Client: The target is a type II toxin-antitoxin system VapC family toxin from the TACK group.

Target sequence: MILVDTDALIDSLREGKRLGDAISVLTALEYLRGISEEEREEAKRLLEESFDIIGLDNSVILKYCELYEKLRSRGEIVSDADLIIGATAIAKKMKLLTRNYKHFEKLEKYGLILEK

Starting nanobody: QVQLVESGGGMVQPGGSLRLSCAASGFTFSNFVMSWVRRAPGKGPEWVSTIRAVNNRANYADSVKGRFTISRDNAKNTLYLQMNSLKPEDTALYYCAARTLADLKTHWGQGTQVTVSS

Predicted structure:
Amino acid sequence: MILVDTDALIDSLREGKRLGDAISVLTALEYLRGISEEEREEAKRLLEESFDIIGLDNSVILKYCELYEKLRSRGEIVSDADLIIGATAIAKKMKLLTRNYKHFEKLEKYGLILEK
Amino acid sequence: QVQLVESGGGMVQPGGSLRLSCAASGFTFSNFVMSWVRRAPGKGPEWVSTIRAVNNRANYADSVKGRFTISRDNAKNTLYLQMNSLKPEDTALYYCAARTLADLKTHWGQGTQVTVSS
């Protein structure tokens, strides 16, 4: 199964291709905040029917904390948003589809698998 | 251009079965959320069932749960509705509908008639 970030979601829609199976709740927020208030509920329902939306459950939260500790001990910096997305992919055993390889390459040694 | 063509309707006795098909073209079928909607004589549209674009999970109206099964074959660009234990109140024009996040619009077929009578 493939987790997509926001840019990959937009590419999937623009190209008419199936590029992934799931999105983080962070990606859902980023997409929906750009939708007009009048259309947002329908867009959210359609998003939920198009992708599995992965929240911050216990497995994701604990993985985030584990990765944060490992990165901090090595002096490596990853934004909270990227770390949550990476932790989601690792905890759920998904490949990550992203256009931001440099943001996520630090996580490959901790179990992140990038699609392509 | 999105095209949806329903087929498989007809006349059937109460308790009988029918399988509806919806052939899709002009778009990437696997990215679309697909639904069946029906319109009984003298009534407005009634949602019947939706199948998600991901994992093929389905939802049903209470009136058809346990009797109808929605499915999709992404390799054949085809949506199906298996209708079992048909009742006279299932008599309607059945429409295939497709939706995508790209434009938030619903695309409709022309419908196929299902008639359940003794």

Consultant: All structures and binding effects here are predicted from modelled interfaces, not measured.

Client: Numbering each chain sequentially, would Ala53Arg leave the nanobody binding any differently?

Consultant: Yes, far more strongly, by prediction. In CDR2, alanine offers only a backbone hydrogen bond to target Glu49. Arginine keeps it, lies against target Leu19 and Ser50, and hydrogen-bonds to their backbones and that of Gly20. Its long reach and donor-rich tip probably suit these backbone oxygens. This becomes the current lead.

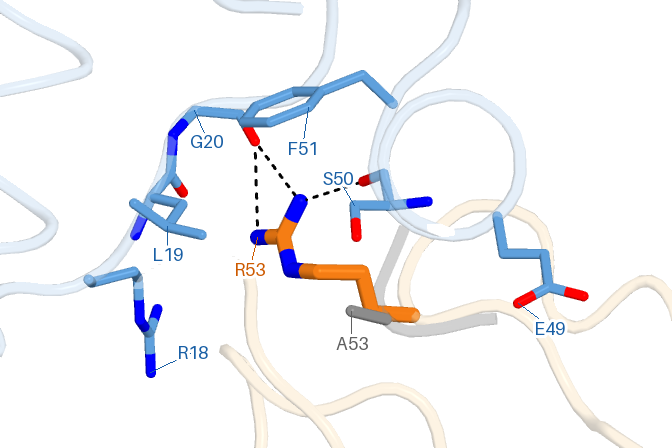
Ala53Arg, with the old side chain gray, the new one orange, and target residues including Leu19, Gly20 and Ser50 blue. Each close-up shows one of several predicted models, with close polar atoms joined by dashes; the text goes by what most predictions agree on, which may be fewer bonds.

Client: Quick check on Val33Arg: gain, loss, or wash?

Consultant: A large predicted loss. This CDR1 valine nestles against target Leu46, Glu49 and Ser50. Arginine may be too big there, but the mutant has no reliable modelled placement, so contacts cannot confirm that.

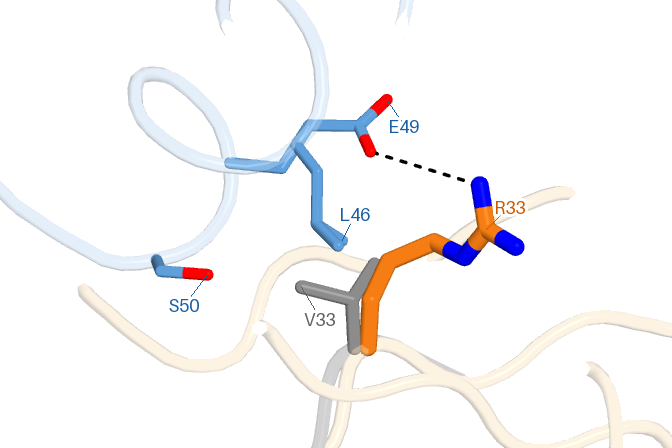
Val33Arg with target Leu46, Glu49 and Ser50.

Client: Does binding get worse or better with Arg99Lys/Thr100Asn?

Consultant: Worse, the predictions say. In CDR3, Arg99 rests on target Leu46 and forms a salt bridge with Glu49. Lysine keeps the former contact but pairs with target Glu42 instead. Binder position 100 only grazes the target either way. The changed pairing may matter, though the swaps cannot be judged separately.

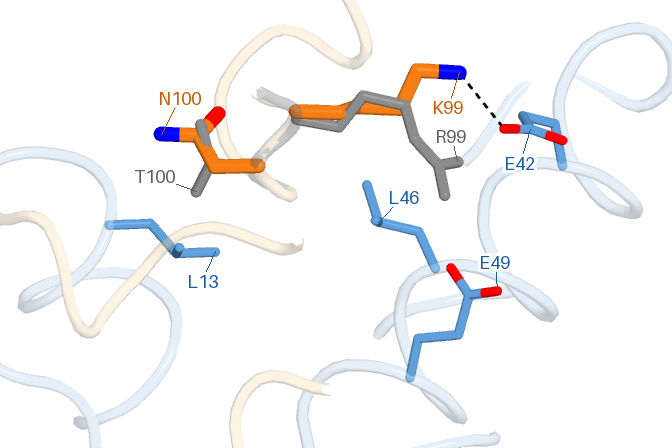
Arg99Lys/Thr100Asn with target Leu13, Glu42, Leu46 and Glu49.

Client: Would Arg99Leu bind any differently from the current lead?

Consultant: Yes, more weakly in the model. Leucine still meets target Leu46 but cannot pair with Glu49, suggesting that hydrophobic contact alone does not replace the salt bridge.

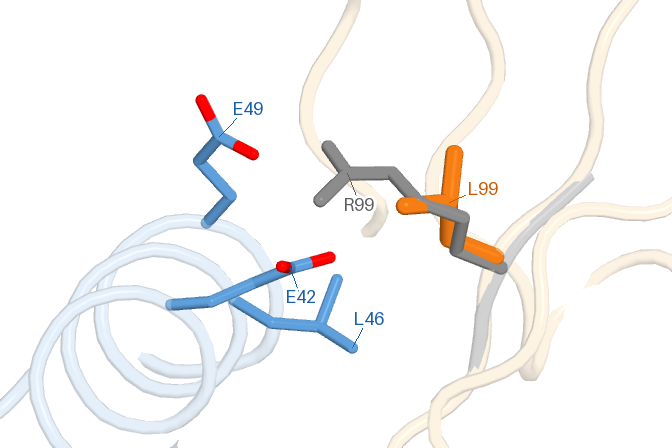
Arg99Leu with target Glu42, Leu46 and Glu49.

Client: Is Arg53Tyr a gain, a loss, or a wash?

Consultant: A large computed loss. Tyrosine touches target Leu19 but gives up the hydrogen bonds at this position, presumably because a rigid ring cannot reproduce arginine's geometry. Other contacts shift too: binder Arg57 gains a salt bridge to target Asp52, while binder Asn55 loses its hydrogen bond there.

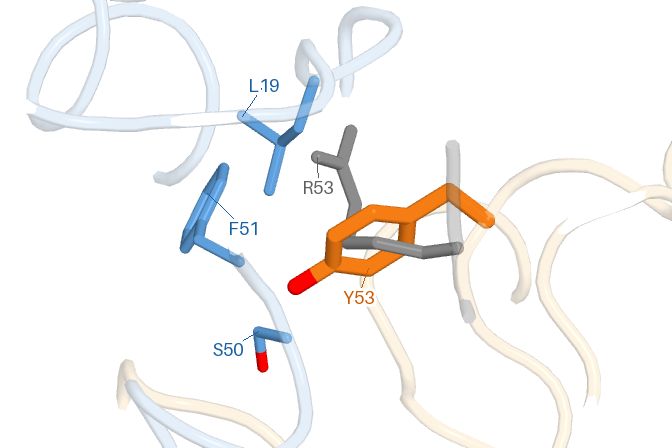
Arg53Tyr with target Leu19, Ser50 and Phe51, the old binder overlaid on the new pose.

Client: Is binding worse or better with Asn56Ser?

Consultant: Most likely neither, as modelled. Neither side chain at this CDR2 position steadily engages the target. The current lead keeps asparagine.

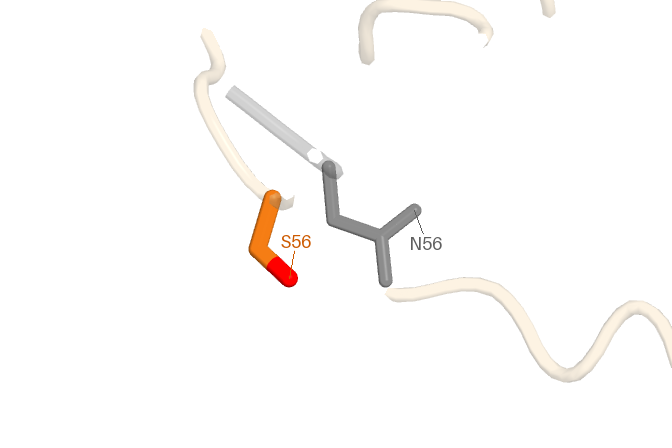
Asn56Ser, with no target residue near enough to draw.

Client: Would Arg99Lys/Ala102Trp change binding?

Consultant: Yes, it is expected to weaken. Lysine again trades target Glu49 for Glu42. Ala102 in CDR3 only brushes target Leu13, whereas tryptophan lies against both Leu13 and Arg14. Tryptophan's own effect is unknown, but every mutant replacing Arg99 loses the Glu49 bridge and fares worse.

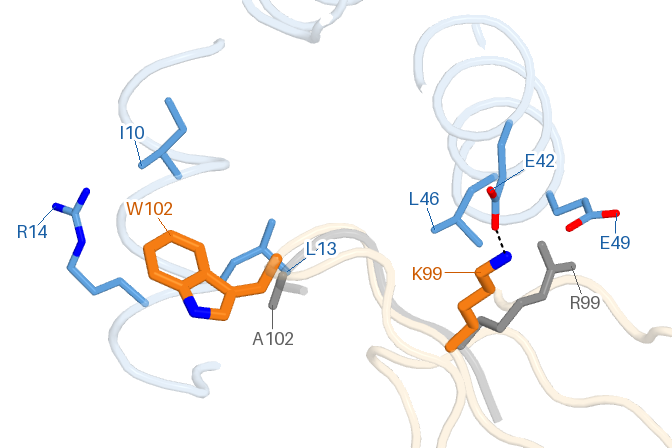
Arg99Lys/Ala102Trp with target Leu13, Arg14, Glu42, Leu46 and Glu49.

Client: Quick check on Ser30Asp/Arg52His: gain, loss, or wash?

Consultant: A predicted gain. In CDR2, histidine preserves arginine's hydrogen bonds to the backbones of target Glu48 and Phe51, and its contact with Glu49. It loses the salt bridge to target Asp52 but settles against Phe51, which may suit a compact ring. In CDR1, Ser30 skims target Arg18, and Asp30 has no stable partner in this model. Binder Arg53 also loses its hydrogen bond to target Leu19. The contacts do not clearly explain the gain, and neither swap alone earns the credit. Both join the current lead.

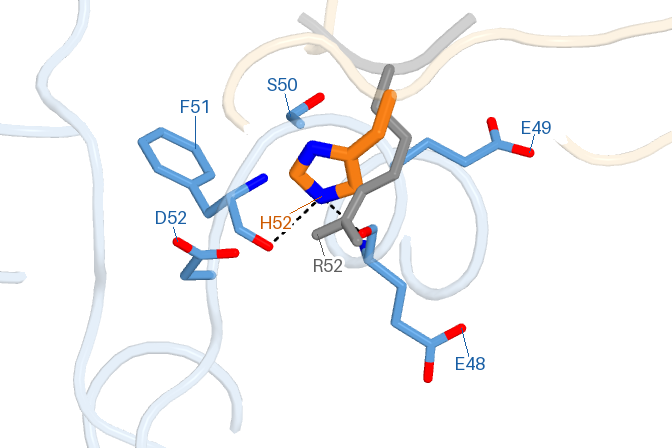
Arg52His with target Glu48, Glu49, Phe51 and Asp52.

Client: Does Thr28Leu make binding worse or better?

Consultant: Better, by prediction. This CDR1 threonine hardly reaches target Gly16, while leucine leans on target Arg18, plausibly using the hydrocarbon stretch of that side chain. The current lead takes on Leu28.

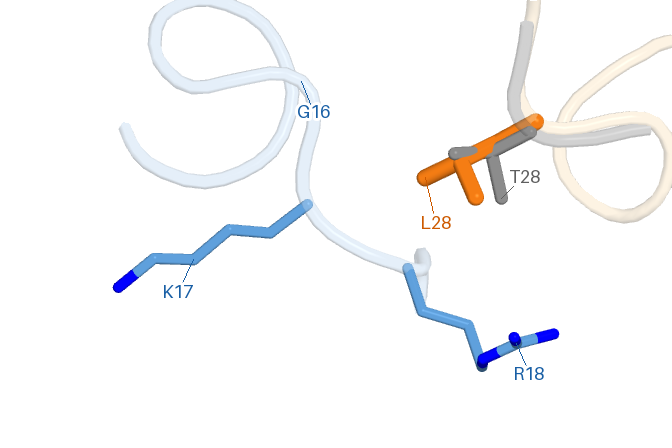
Thr28Leu with target Gly16, Lys17 and Arg18.

Client: Would Val54Thr bind any differently?

Consultant: Yes, more weakly in the predictions. The CDR2 valine sits against target Asp21. Threonine is similar in size but replaces a methyl with a hydroxyl, and holds no lasting contact. Binder His52 also loses its bond to target Glu48, and new contacts elsewhere apparently do not compensate.

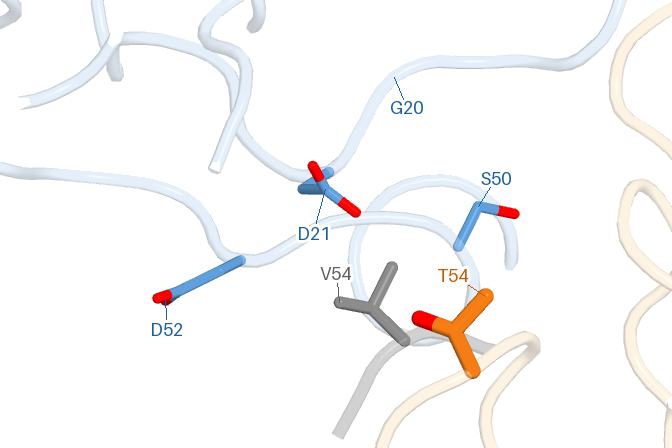
Val54Thr with target Gly20, Asp21, Ser50 and Asp52.

Client: Gain, loss, or wash for Asn55Gly?

Consultant: A modelled loss. Glycine removes this CDR2 residue's hydrogen bond to target Asp52. Although some contacts form elsewhere, binder Val54 leaves target Asp21 and binder His52 releases the backbone of target Glu48. Glycine's flexibility may unsettle the loop.

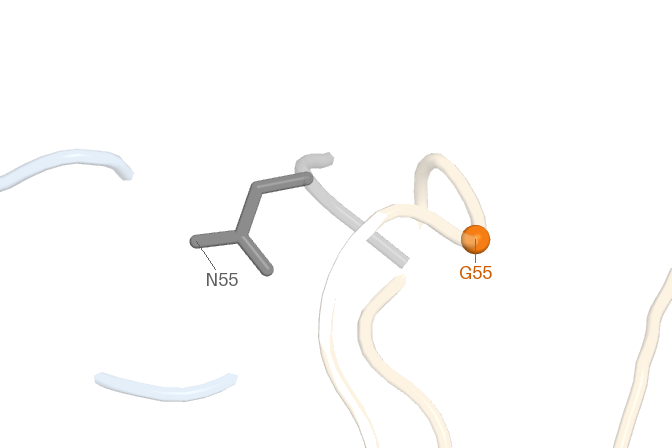
Asn55Gly, the old binder overlaid on the new pose, with no target residue near enough to draw.

Client: Can you tell me whether binding gets worse or better with Asn31Tyr?

Consultant: Worse, as computed. In CDR1, asparagine hydrogen-bonds to the backbones of target Lys17 and Leu19 and touches Arg18. Tyrosine bonds to the backbones of target Ser12 and Lys17 and spreads onto Leu13 and Gly16, leaving Arg18. A salt bridge that binder Asp30 makes with target Arg18 in the current lead also disappears. The small amide seems to fit this target loop better.

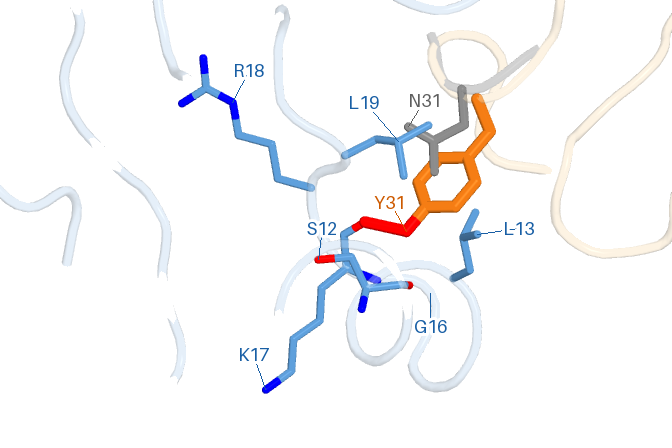
Asn31Tyr with target Ser12, Leu13, Gly16, Lys17, Arg18 and Leu19.

Client: Would Leu101Phe leave binding any different?

Consultant: Yes, predicted binding is weaker. This CDR3 leucine occupies a hydrophobic pocket of target Leu13, Tyr31, Leu46, Leu47 and Phe51. Phenylalanine keeps those partners and reaches target Leu9 and Leu19, but binder Leu104 comes away from target Ala43. The ring may fit only at its neighbour's expense.

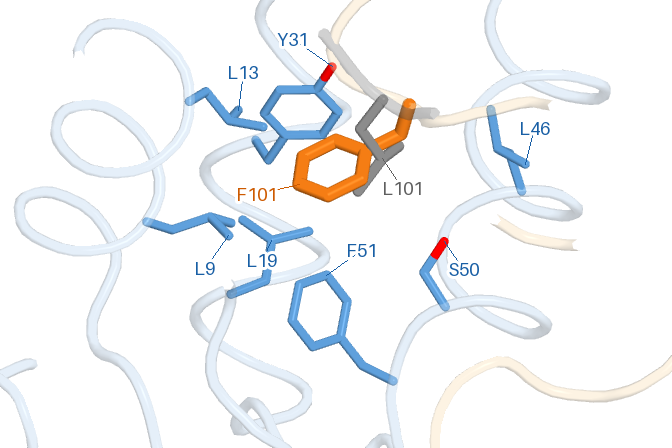
Leu101Phe with target Leu9, Leu13, Leu19, Tyr31, Leu46 and Phe51.

Client: Quick check on Val33Leu: gain, loss, or wash?

Consultant: A large loss in the model. Leucine retains contact with target Glu49 but loses Leu46 and Ser50. Both side chains are hydrophobic, so valine's shorter, beta-branched shape is probably what fits against this helix.

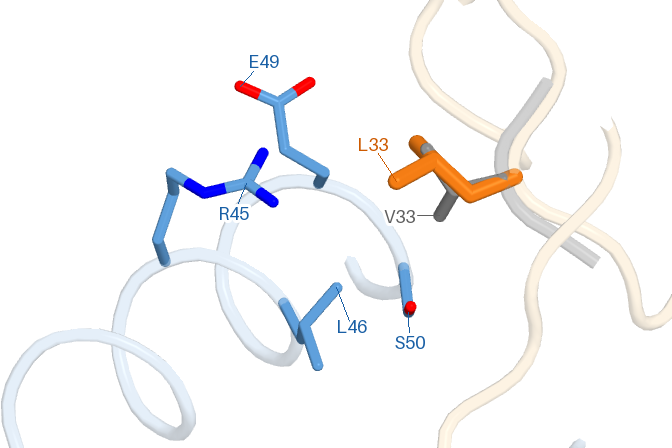
Val33Leu with target Arg45, Leu46, Glu49 and Ser50.

Client: Is binding worse or better with Leu101Thr?

Consultant: Far worse, by prediction. Threonine still touches target Leu46 and Leu47, and its backbone hydrogen-bonds to target Tyr31, but the packing against Leu13, Tyr31 and Phe51 is gone. A small polar side chain likely leaves the pocket underfilled.

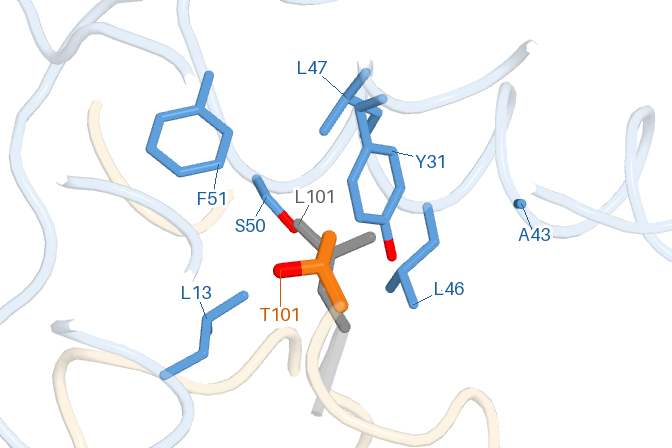
Leu101Thr with target Leu13, Tyr31, Leu46, Leu47 and Phe51.

Client: Would Val33Asn bind differently from the current lead?

Consultant: Yes, far more weakly, as modelled. Like leucine, asparagine keeps only target Glu49. Binder His52 also loses its hold on target Glu48 and Phe51, although binder Val54 picks up Ser50 and Phe51. With arginine, leucine and asparagine all faring badly, this position appears to need both compactness and a nonpolar surface.

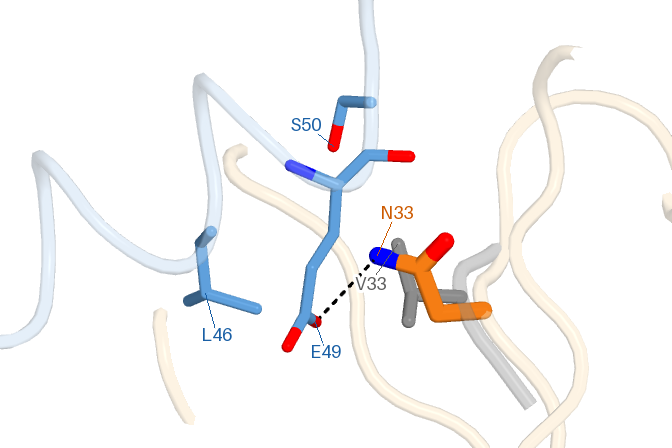
Val33Asn with target Leu46, Glu49 and Ser50.

Client: Is Arg53Val a gain, a loss, or a wash?

Consultant: A predicted loss. Valine keeps the backbone bond to target Glu49 and still touches Ser50, but loses Leu19 and cannot hydrogen-bond to Gly20 and Ser50 as arginine does. Alanine and tyrosine lack those bonds too, which supports their importance.

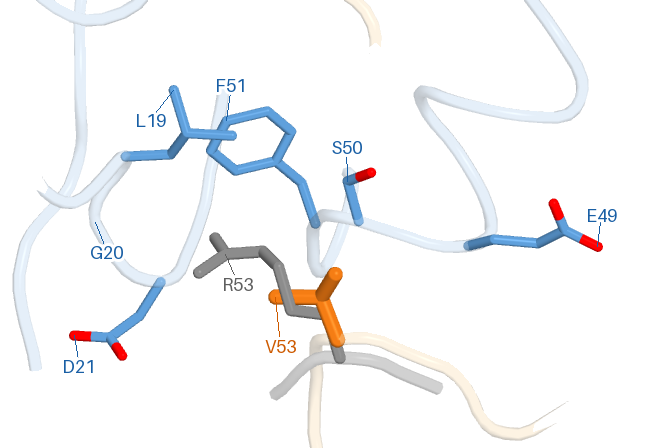
Arg53Val with target Leu19, Gly20, Glu49 and Ser50.

Client: Which design comes out best overall?

Consultant: Thr28Leu/Ser30Asp/Arg52His/Ala53Arg, which is predicted to bind far better than the start and has a confidently modelled interface.

Its sequence: QVQLVESGGGMVQPGGSLRLSCAASGFLFDNFVMSWVRRAPGKGPEWVSTIHRVNNRANYADSVKGRFTISRDNAKNTLYLQMNSLKPEDTALYYCAARTLADLKTHWGQGTQVTVSS

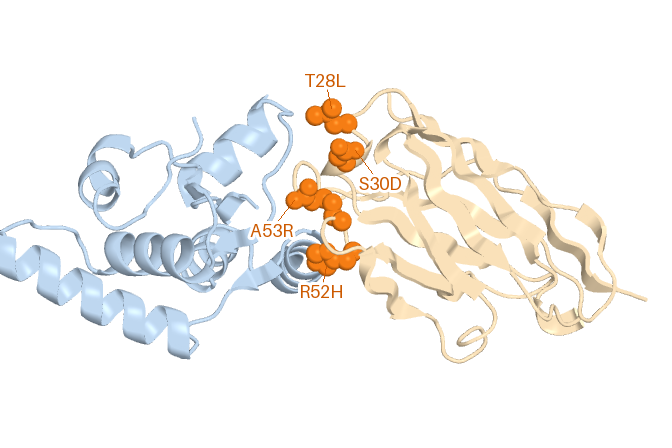
The final complex, with the target pale blue, the binder pale orange and side chains that differ from the start as orange spheres.

Client: What does this target want from a binder?

Consultant: The predictions favor closely fitted hydrophobic side chains at two binder positions: Leu101 in the pocket around target Tyr31 and Phe51, and Val33 against the helix bearing target Leu46. Around them, they favor hydrogen bonds to the target's backbone from a long Arg53 and a small Asn31. Binder Arg99 and Asn55 supply partners for target Glu49 and Asp52, while nonpolar Leu28 and Val54 rest on target Arg18 and Asp21. Binder Asp30 and His52 are supported only as a pair, and position 56 tolerates serine.

They disfavor longer or polar residues at binder position 33, a bulky ring or small polar residue at 101, and swaps that give up the polar bonds at 53, 55 or 99. Touching more of the target is no guarantee of improvement: aromatic rings at binder positions 31 and 101 reach further, yet both are predicted to weaken binding.